Interviewer: The target is a CRISPR-associated RAMP protein of the SSO1426 family, from Clostridia, possibly a single domain of it: MFDKFENRYIVKGTIVALKPIHIGKGQESMDPTEVDSPVIKDENGRPLIPGSSLKGVLRSFVERVLSSGAFEGYRSCLIVNDEPCVNGDYVKKLKDKYDKDYKKIAEEIYERSCNVCRLFGSNNLAAKLTIKDLNSIDEKTFFDMRDGVGIDRDTGTAKDGKKYNYEITPSGTKFELYMTGDNLDDDDLELLKLCLNVLKNGQISVGGMTSRGLGTIKLIDEKIYKVDKSNLKEYVSNGLSEEMRWNDV

The starting nanobody, numbered sequentially along its chain, is: EVQLVESGGGLVQPGRSLTLSCAASGFTVSEYVMTWYRQAPGKQRELVAFIYRDVTYYADSVKGRFTISRDNAKNSIYLQMNSLRPEDTALYYCAALDLNLEDENPQNLYWGQGTQVTVSS

Predicted structure:
Amino acid sequence: MFDKFENRYIVKGTIVALKPIHIGKGQESMDPTEVDSPVIKDENGRPLIPGSSLKGVLRSFVERVLSSGAFEGYRSCLIVNDEPCVNGDYVKKLKDKYDKDYKKIAEEIYERSCNVCRLFGSNNLAAKLTIKDLNSIDEKTFFDMRDGVGIDRDTGTAKDGKKYNYEITPSGTKFELYMTGDNLDDDDLELLKLCLNVLKNGQISVGGMTSRGLGTIKLIDEKIYKVDKSNLKEYVSNGLSEEMRWNDV
Amino acid sequence: EVQLVESGGGLVQPGRSLTLSCAASGFTVSEYVMTWYRQAPGKQRELVAFIYRDVTYYADSVKGRFTISRDNAKNSIYLQMNSLRPEDTALYYCAALDLNLEDENPQNLYWGQGTQVTVSS
């Protein structure tokens, strides 16, 4: 499974913000010269989209599509609803049955896992799909500020009655996409195609405040490469080449 | 900190055998493409063999004579060199390539300092 190499798919492209994006740092700033809720940035002060954020929204999209029954023969669990396809009791039974045969245990976990968990991973299964943090391609970004109101969770009303500002990454900001899929089978590739299509159609939003129209992104200029045993030597020696382009329609 | 240390080089007669070792620290060899390169004086560095998961590769000039292997417990790779020829004389380098790096240079290799192999009658 992960101790073997069958293939590696590499997806490169550009993510463009169709709408302003707010992906917060997770804490309010204590610096009086900084906005109340700044966006996450790299070491150069440029905005970024965490790979985990994009992977999470793509996972949720696939879960919704498969749960609708639109794709016959595909399975999905709803990890967010605490209904995993593989739980700790099942893993314990496998360890009791197979003892130290870790390869067989991993194979059984994979076979029990739904199509979403096989591609995106789970607590018991390493993901085949990896999405790196998406760094801004732009030399400089002019962040904007917007006014909002903090909500007191106990009362459901405005927090202290004061204005609350948050930083946004402007629309038109471009980010570099780099995704890899290791040992993908035909079912995995169908789900990857679904993800790429929804990104190309501008139907995915990342970050906060999507109910206010924020976070919509679009994939452009995508290139997909396939590395397998037949071209692995060329890839190791010279990197990606046009001969490795994946053109299976 | 990443480190690769080659050992096992030396002077040998044609037709004899030699085993090179490369001990890695700072990363897990099973997650990387582990490669042996060699460079003879005045020549370009050439790929000799690599191992990645269950896949091995050998250059045509060494196929059938050299064997690459990996010991995950010792976090090391080896190059068994049999039927050595004077043409195998070179400085042999261990290298590691992380295929998971996101940069535009997929050849972000970590290099050892090399170990000299000299085949002379």

Designer: All structures and effects on binding here are computed by a model, and none is measured.

Interviewer: The first step changes the binder's E to P at position 104, in CDR3. What happens?

Designer: The glutamate sits near target E176, another negative charge. With proline, predicted affinity increases, and the mutation is kept. P104 rests against target Y235, V236 and G239, while other contacts rearrange. Trading charge repulsion for nonpolar packing probably helps.

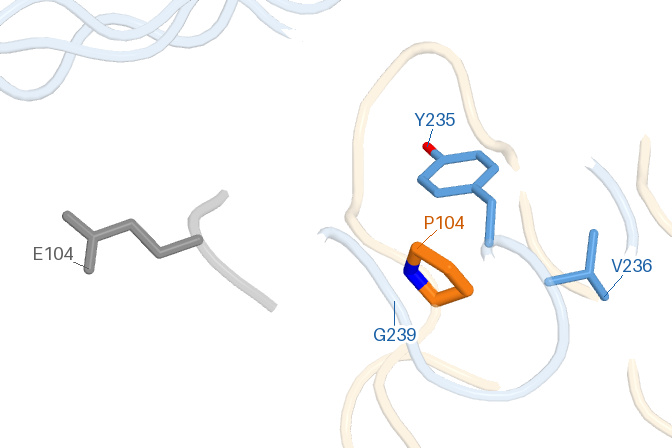
E to P at position 104 beside target Y235, V236 and G239, with the old binder overlaid on the new pose, the old side chain gray, the new orange and target residues blue. The close-ups each come from a single predicted structure, whose polar contacts are dashed; some don't hold up in repeat predictions, and the text doesn't count them.

Interviewer: What about L to N at position 109, also in CDR3?

Designer: The leucine has no stable contact with the target. Asparagine comes out ahead in the prediction and is carried forward. It makes no lasting contact either. Binder L97 now meets target V236 and binder E102 meets target Y178, but some hydrogen bonds disappear, so the contacts offer no clear explanation.

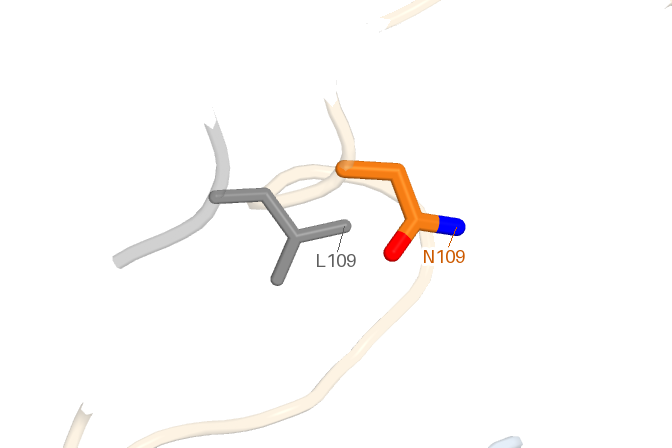
L to N at position 109, with no target residue near enough to show.

Interviewer: And Y to I at position 52, in CDR2?

Designer: The tyrosine lies against target F5. Computed binding goes down sharply relative to the best design so far, so tyrosine stays. Isoleucine still reaches F5, but binder V55 loses target L232. The aromatic ring may support the surrounding packing better than a branched side chain.

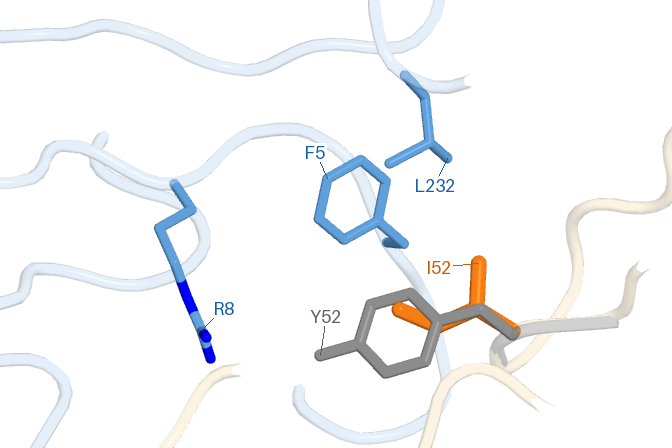
Y to I at position 52, with target F5, R8 and L232.

Interviewer: How does D to Y at position 54 fare, in the same loop?

Designer: The aspartate touches target K4 and hydrogen-bonds to the backbone of target F5. The variant is predicted to bind far worse and is dropped. It has no reliable modelled pose, so I can only suggest that the ring fits poorly or cannot replace that bond.

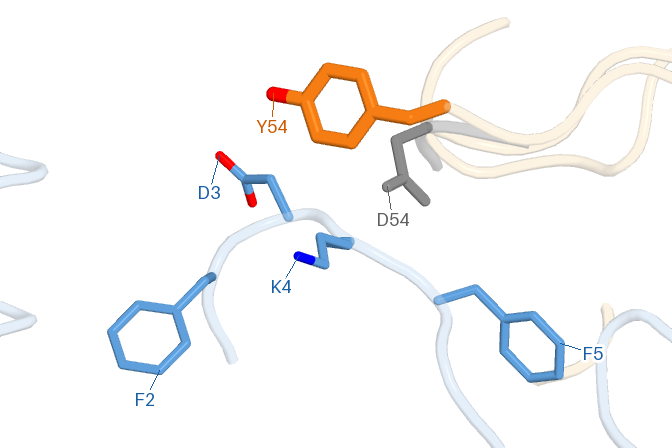
D to Y at position 54, with target F2, D3, K4 and F5.

Interviewer: Next door, what does V to L at position 55 do?

Designer: The valine nestles among target F5, K229 and L232. Leucine is expected to reduce affinity greatly, so valine remains. Leucine keeps F5 and K229 but misses L232, suggesting that shape matters here as well as hydrophobicity.

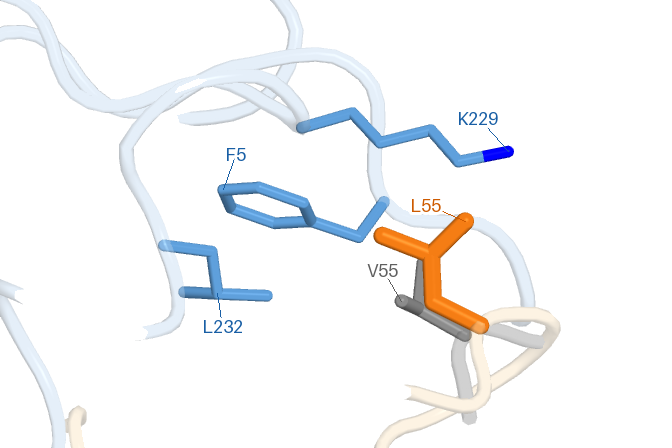
V to L at position 55, with target F5, K229 and L232.

Interviewer: Back in CDR3, what about P to S at position 106?

Designer: This proline leans on target S237. Predicted affinity decreases, and proline is retained. Serine has no consistent partner, and binder P104 loses target Y235, although other contacts form. Proline's rigid ring may help hold the loop in place.

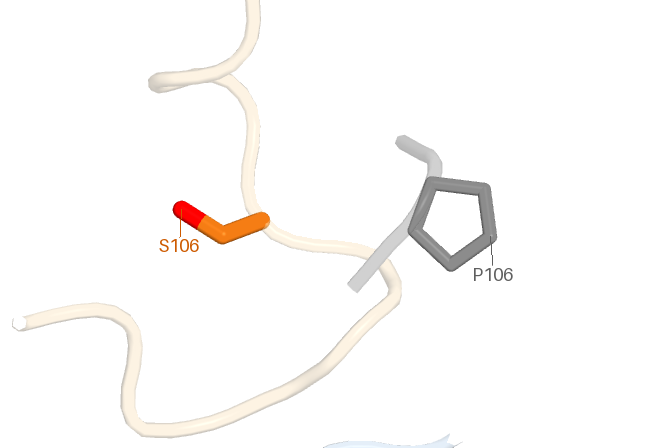
P to S at position 106, with the old binder overlaid on the new pose and no target residue close enough to draw.

Interviewer: And L to G at position 99, in that loop?

Designer: The leucine packs against target Y235, and its backbone hydrogen-bonds to target R8. Glycine comes out behind in the prediction and is set aside. Both contacts vanish. Binder L101 picks up target F5, R8 and Y235, apparently too little to offset the lost side chain and added flexibility.

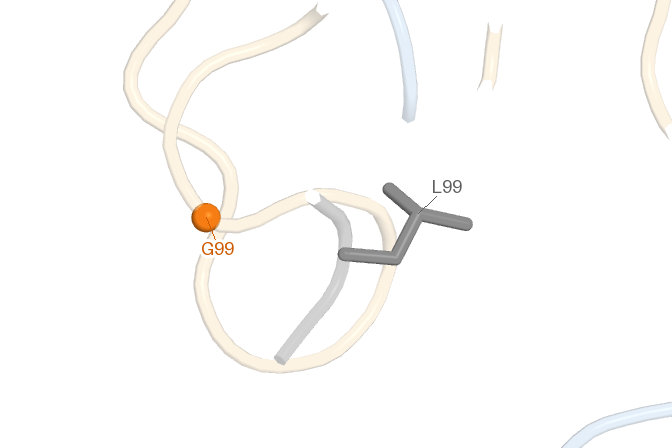
L to G at position 99, with the old binder overlaid on the new pose and no target residue within drawing range.

Interviewer: What happens with D to I at position 54, in CDR2?

Designer: This replaces the aspartate that contacts target K4 and the F5 backbone. Computed binding goes down steeply, so aspartate stays. No dependable pose emerges. Isoleucine and tyrosine are both larger and uncharged, so the site probably prefers a small, negative hydrogen-bond acceptor.

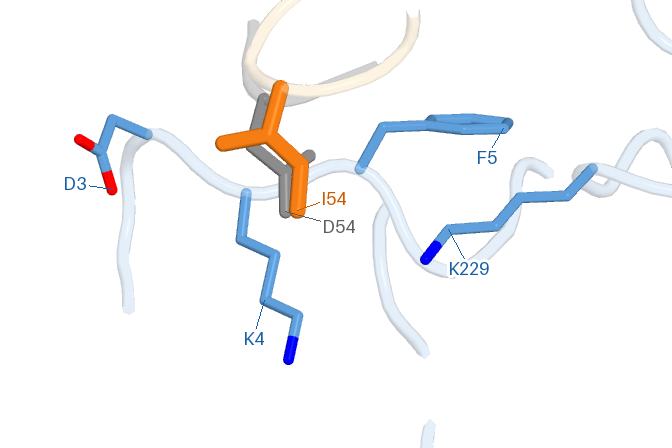
D to I at position 54, with target D3, K4, F5 and K229.

Interviewer: Further along CDR2, how about Y to G at position 57?

Designer: The tyrosine lies along target K233. The variant is predicted to bind worse and is not kept. Glycine loses that contact. Binder Y58 and D60 make polar contacts with K233 instead, but binder F50 and L97 lose target V236. A ring against the lysine's hydrocarbon stem may help seat the binder.

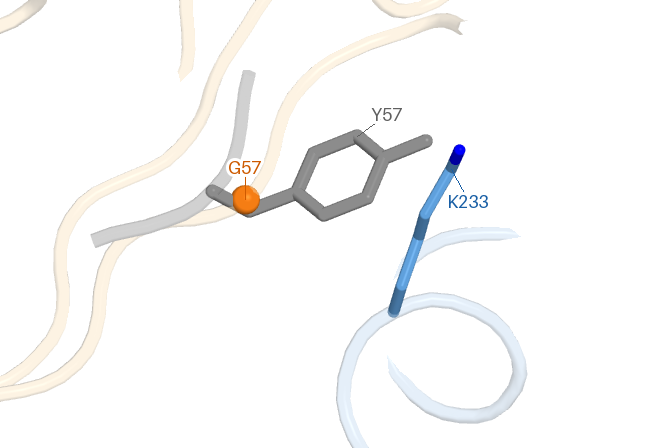
Y to G at position 57, with target K233.

Interviewer: What does N to G at position 105 do, in CDR3?

Designer: The asparagine has no persistent target contact. Glycine is expected to enhance affinity and joins the best design so far. It only grazes target G239, but the backbone of binder D103 gains a hydrogen bond to target Y178. Glycine's backbone freedom may allow this, at the cost of some packing on target Y235 and V236.

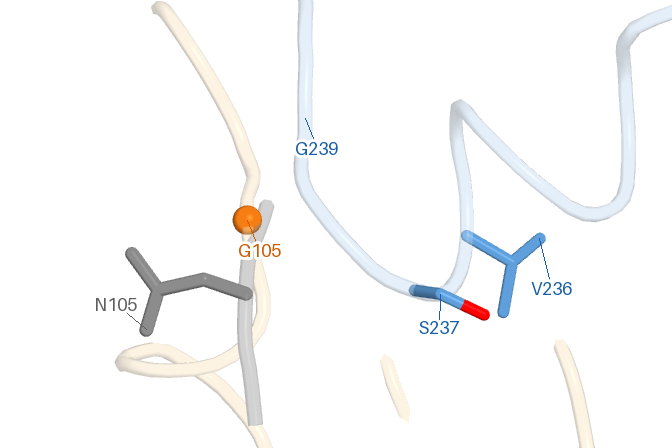
N to G at position 105, with target V236, S237 and G239.

Interviewer: And D to A at position 103, nearby?

Designer: Besides that backbone bond, the aspartate forms a salt bridge with target K12. Predicted affinity decreases greatly, so aspartate is retained. Alanine holds neither interaction. Binder P104 gains contacts with target Y235 and G239, but these seem a poor substitute for the charge pair and hydrogen bond.

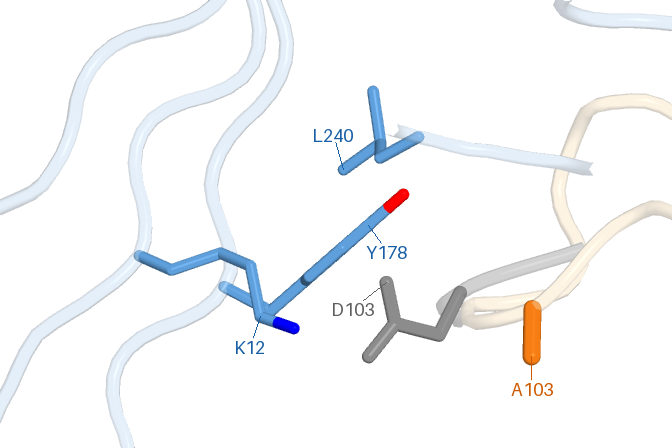
D to A at position 103, with target K12, Y178 and L240.

Interviewer: How does its neighbor respond, with E to M at position 102?

Designer: The glutamate touches target Y178 and sits near the like charge of target E176. Computed binding is essentially unchanged, and glutamate stays. Methionine packs against target K132 and Y178. Any relief from repulsion may be offset by losing a well-hydrated side chain.

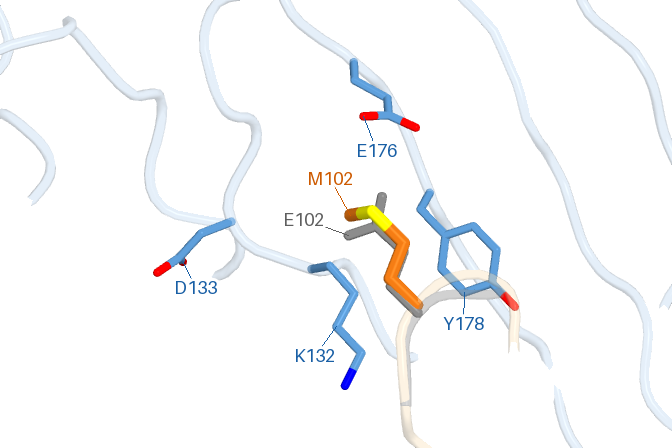
E to M at position 102, with target K132, D133, E176 and Y178.

Interviewer: What about E to Y at position 102?

Designer: The starting point is again glutamate, beside target Y178 and E176. Tyrosine comes out far behind in the prediction and is dropped. It merely brushes target K132 and Y178, and binder N100 loses its backbone bond to K132, among other shifts. Since methionine also removes the charge and is tolerated, the stiff, bulky ring is the likelier problem.

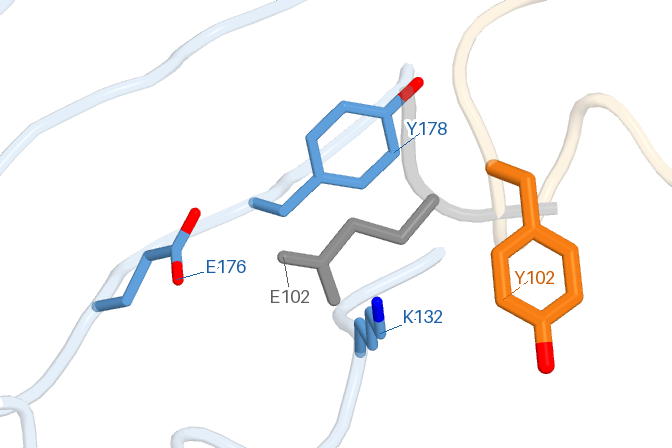
E to Y at position 102, with target K132, E176 and Y178.

Interviewer: In CDR1, what does V to I at position 33 do?

Designer: The valine meets target V236. The mutation is expected to reduce affinity substantially, so valine remains. Isoleucine still touches V236, while binder D103 loses its bond to target Y178. The extra carbon may crowd a snug site, though the contacts do not fully explain so large an effect.

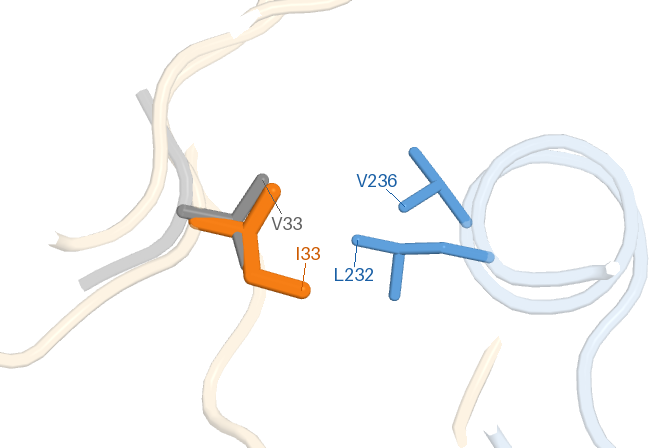
V to I at position 33, with target L232 and V236.

Interviewer: And F to T at position 50, in CDR2?

Designer: The phenylalanine covers L232, K233 and V236 on a target helix. The variant is predicted to bind much worse and is discarded. Threonine engages none of them, and CDR3 contacts with target K132 and Y178 also disappear. It is probably too short and polar to span this patch.

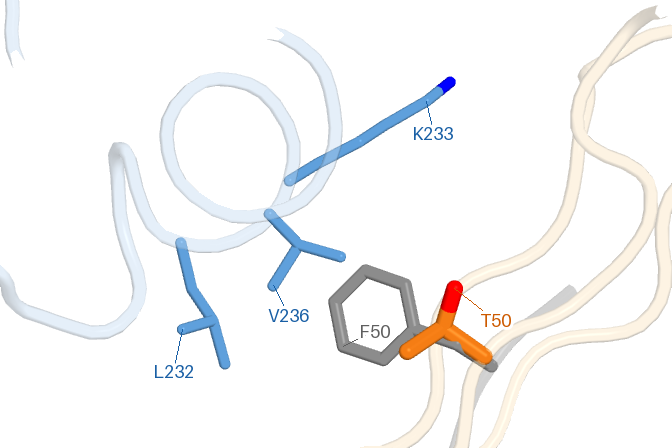
F to T at position 50, with target L232, K233 and V236.

Interviewer: Which design ranks highest overall?

Designer: The one combining E to P at position 104, L to N at position 109 and N to G at position 105. It is predicted to bind far better than the start, with a confidently modelled interface: EVQLVESGGGLVQPGRSLTLSCAASGFTVSEYVMTWYRQAPGKQRELVAFIYRDVTYYADSVKGRFTISRDNAKNSIYLQMNSLRPEDTALYYCAALDLNLEDPGPQNNYWGQGTQVTVSS

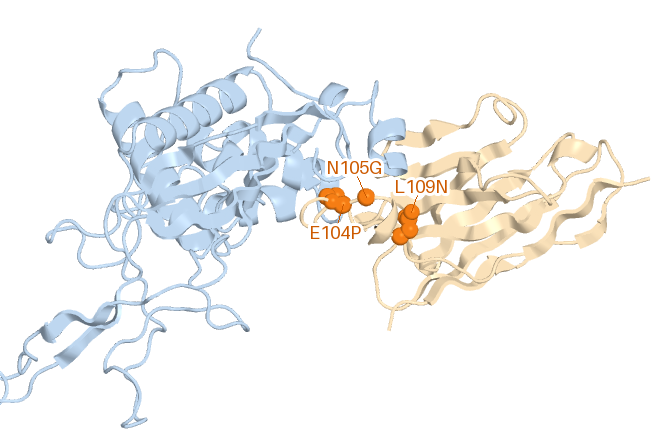
The final complex, with the target pale blue, the binder pale orange and side chains that differ from the start as orange spheres.

Interviewer: What does this target want from a binder?

Designer: The predictions favor closely fitted packing against target F5 and the helix around L232 to V236. On the binder, that means aromatic rings at 50, 52 and 57, compact valines at 33 and 55, and leucine at 99. They also favor aspartates at 54, for the target's F5 backbone, and at 103, for target K12.

In CDR3, they prefer prolines at 104 and 106 and glycine at 105, probably for loop shape, plus asparagine at 109 for unclear reasons. Position 102 accepts glutamate or methionine. The predictions argue against tyrosine there, glutamate at 104, enlarging either valine, replacing either aspartate, or trimming the side chains that carry the packing.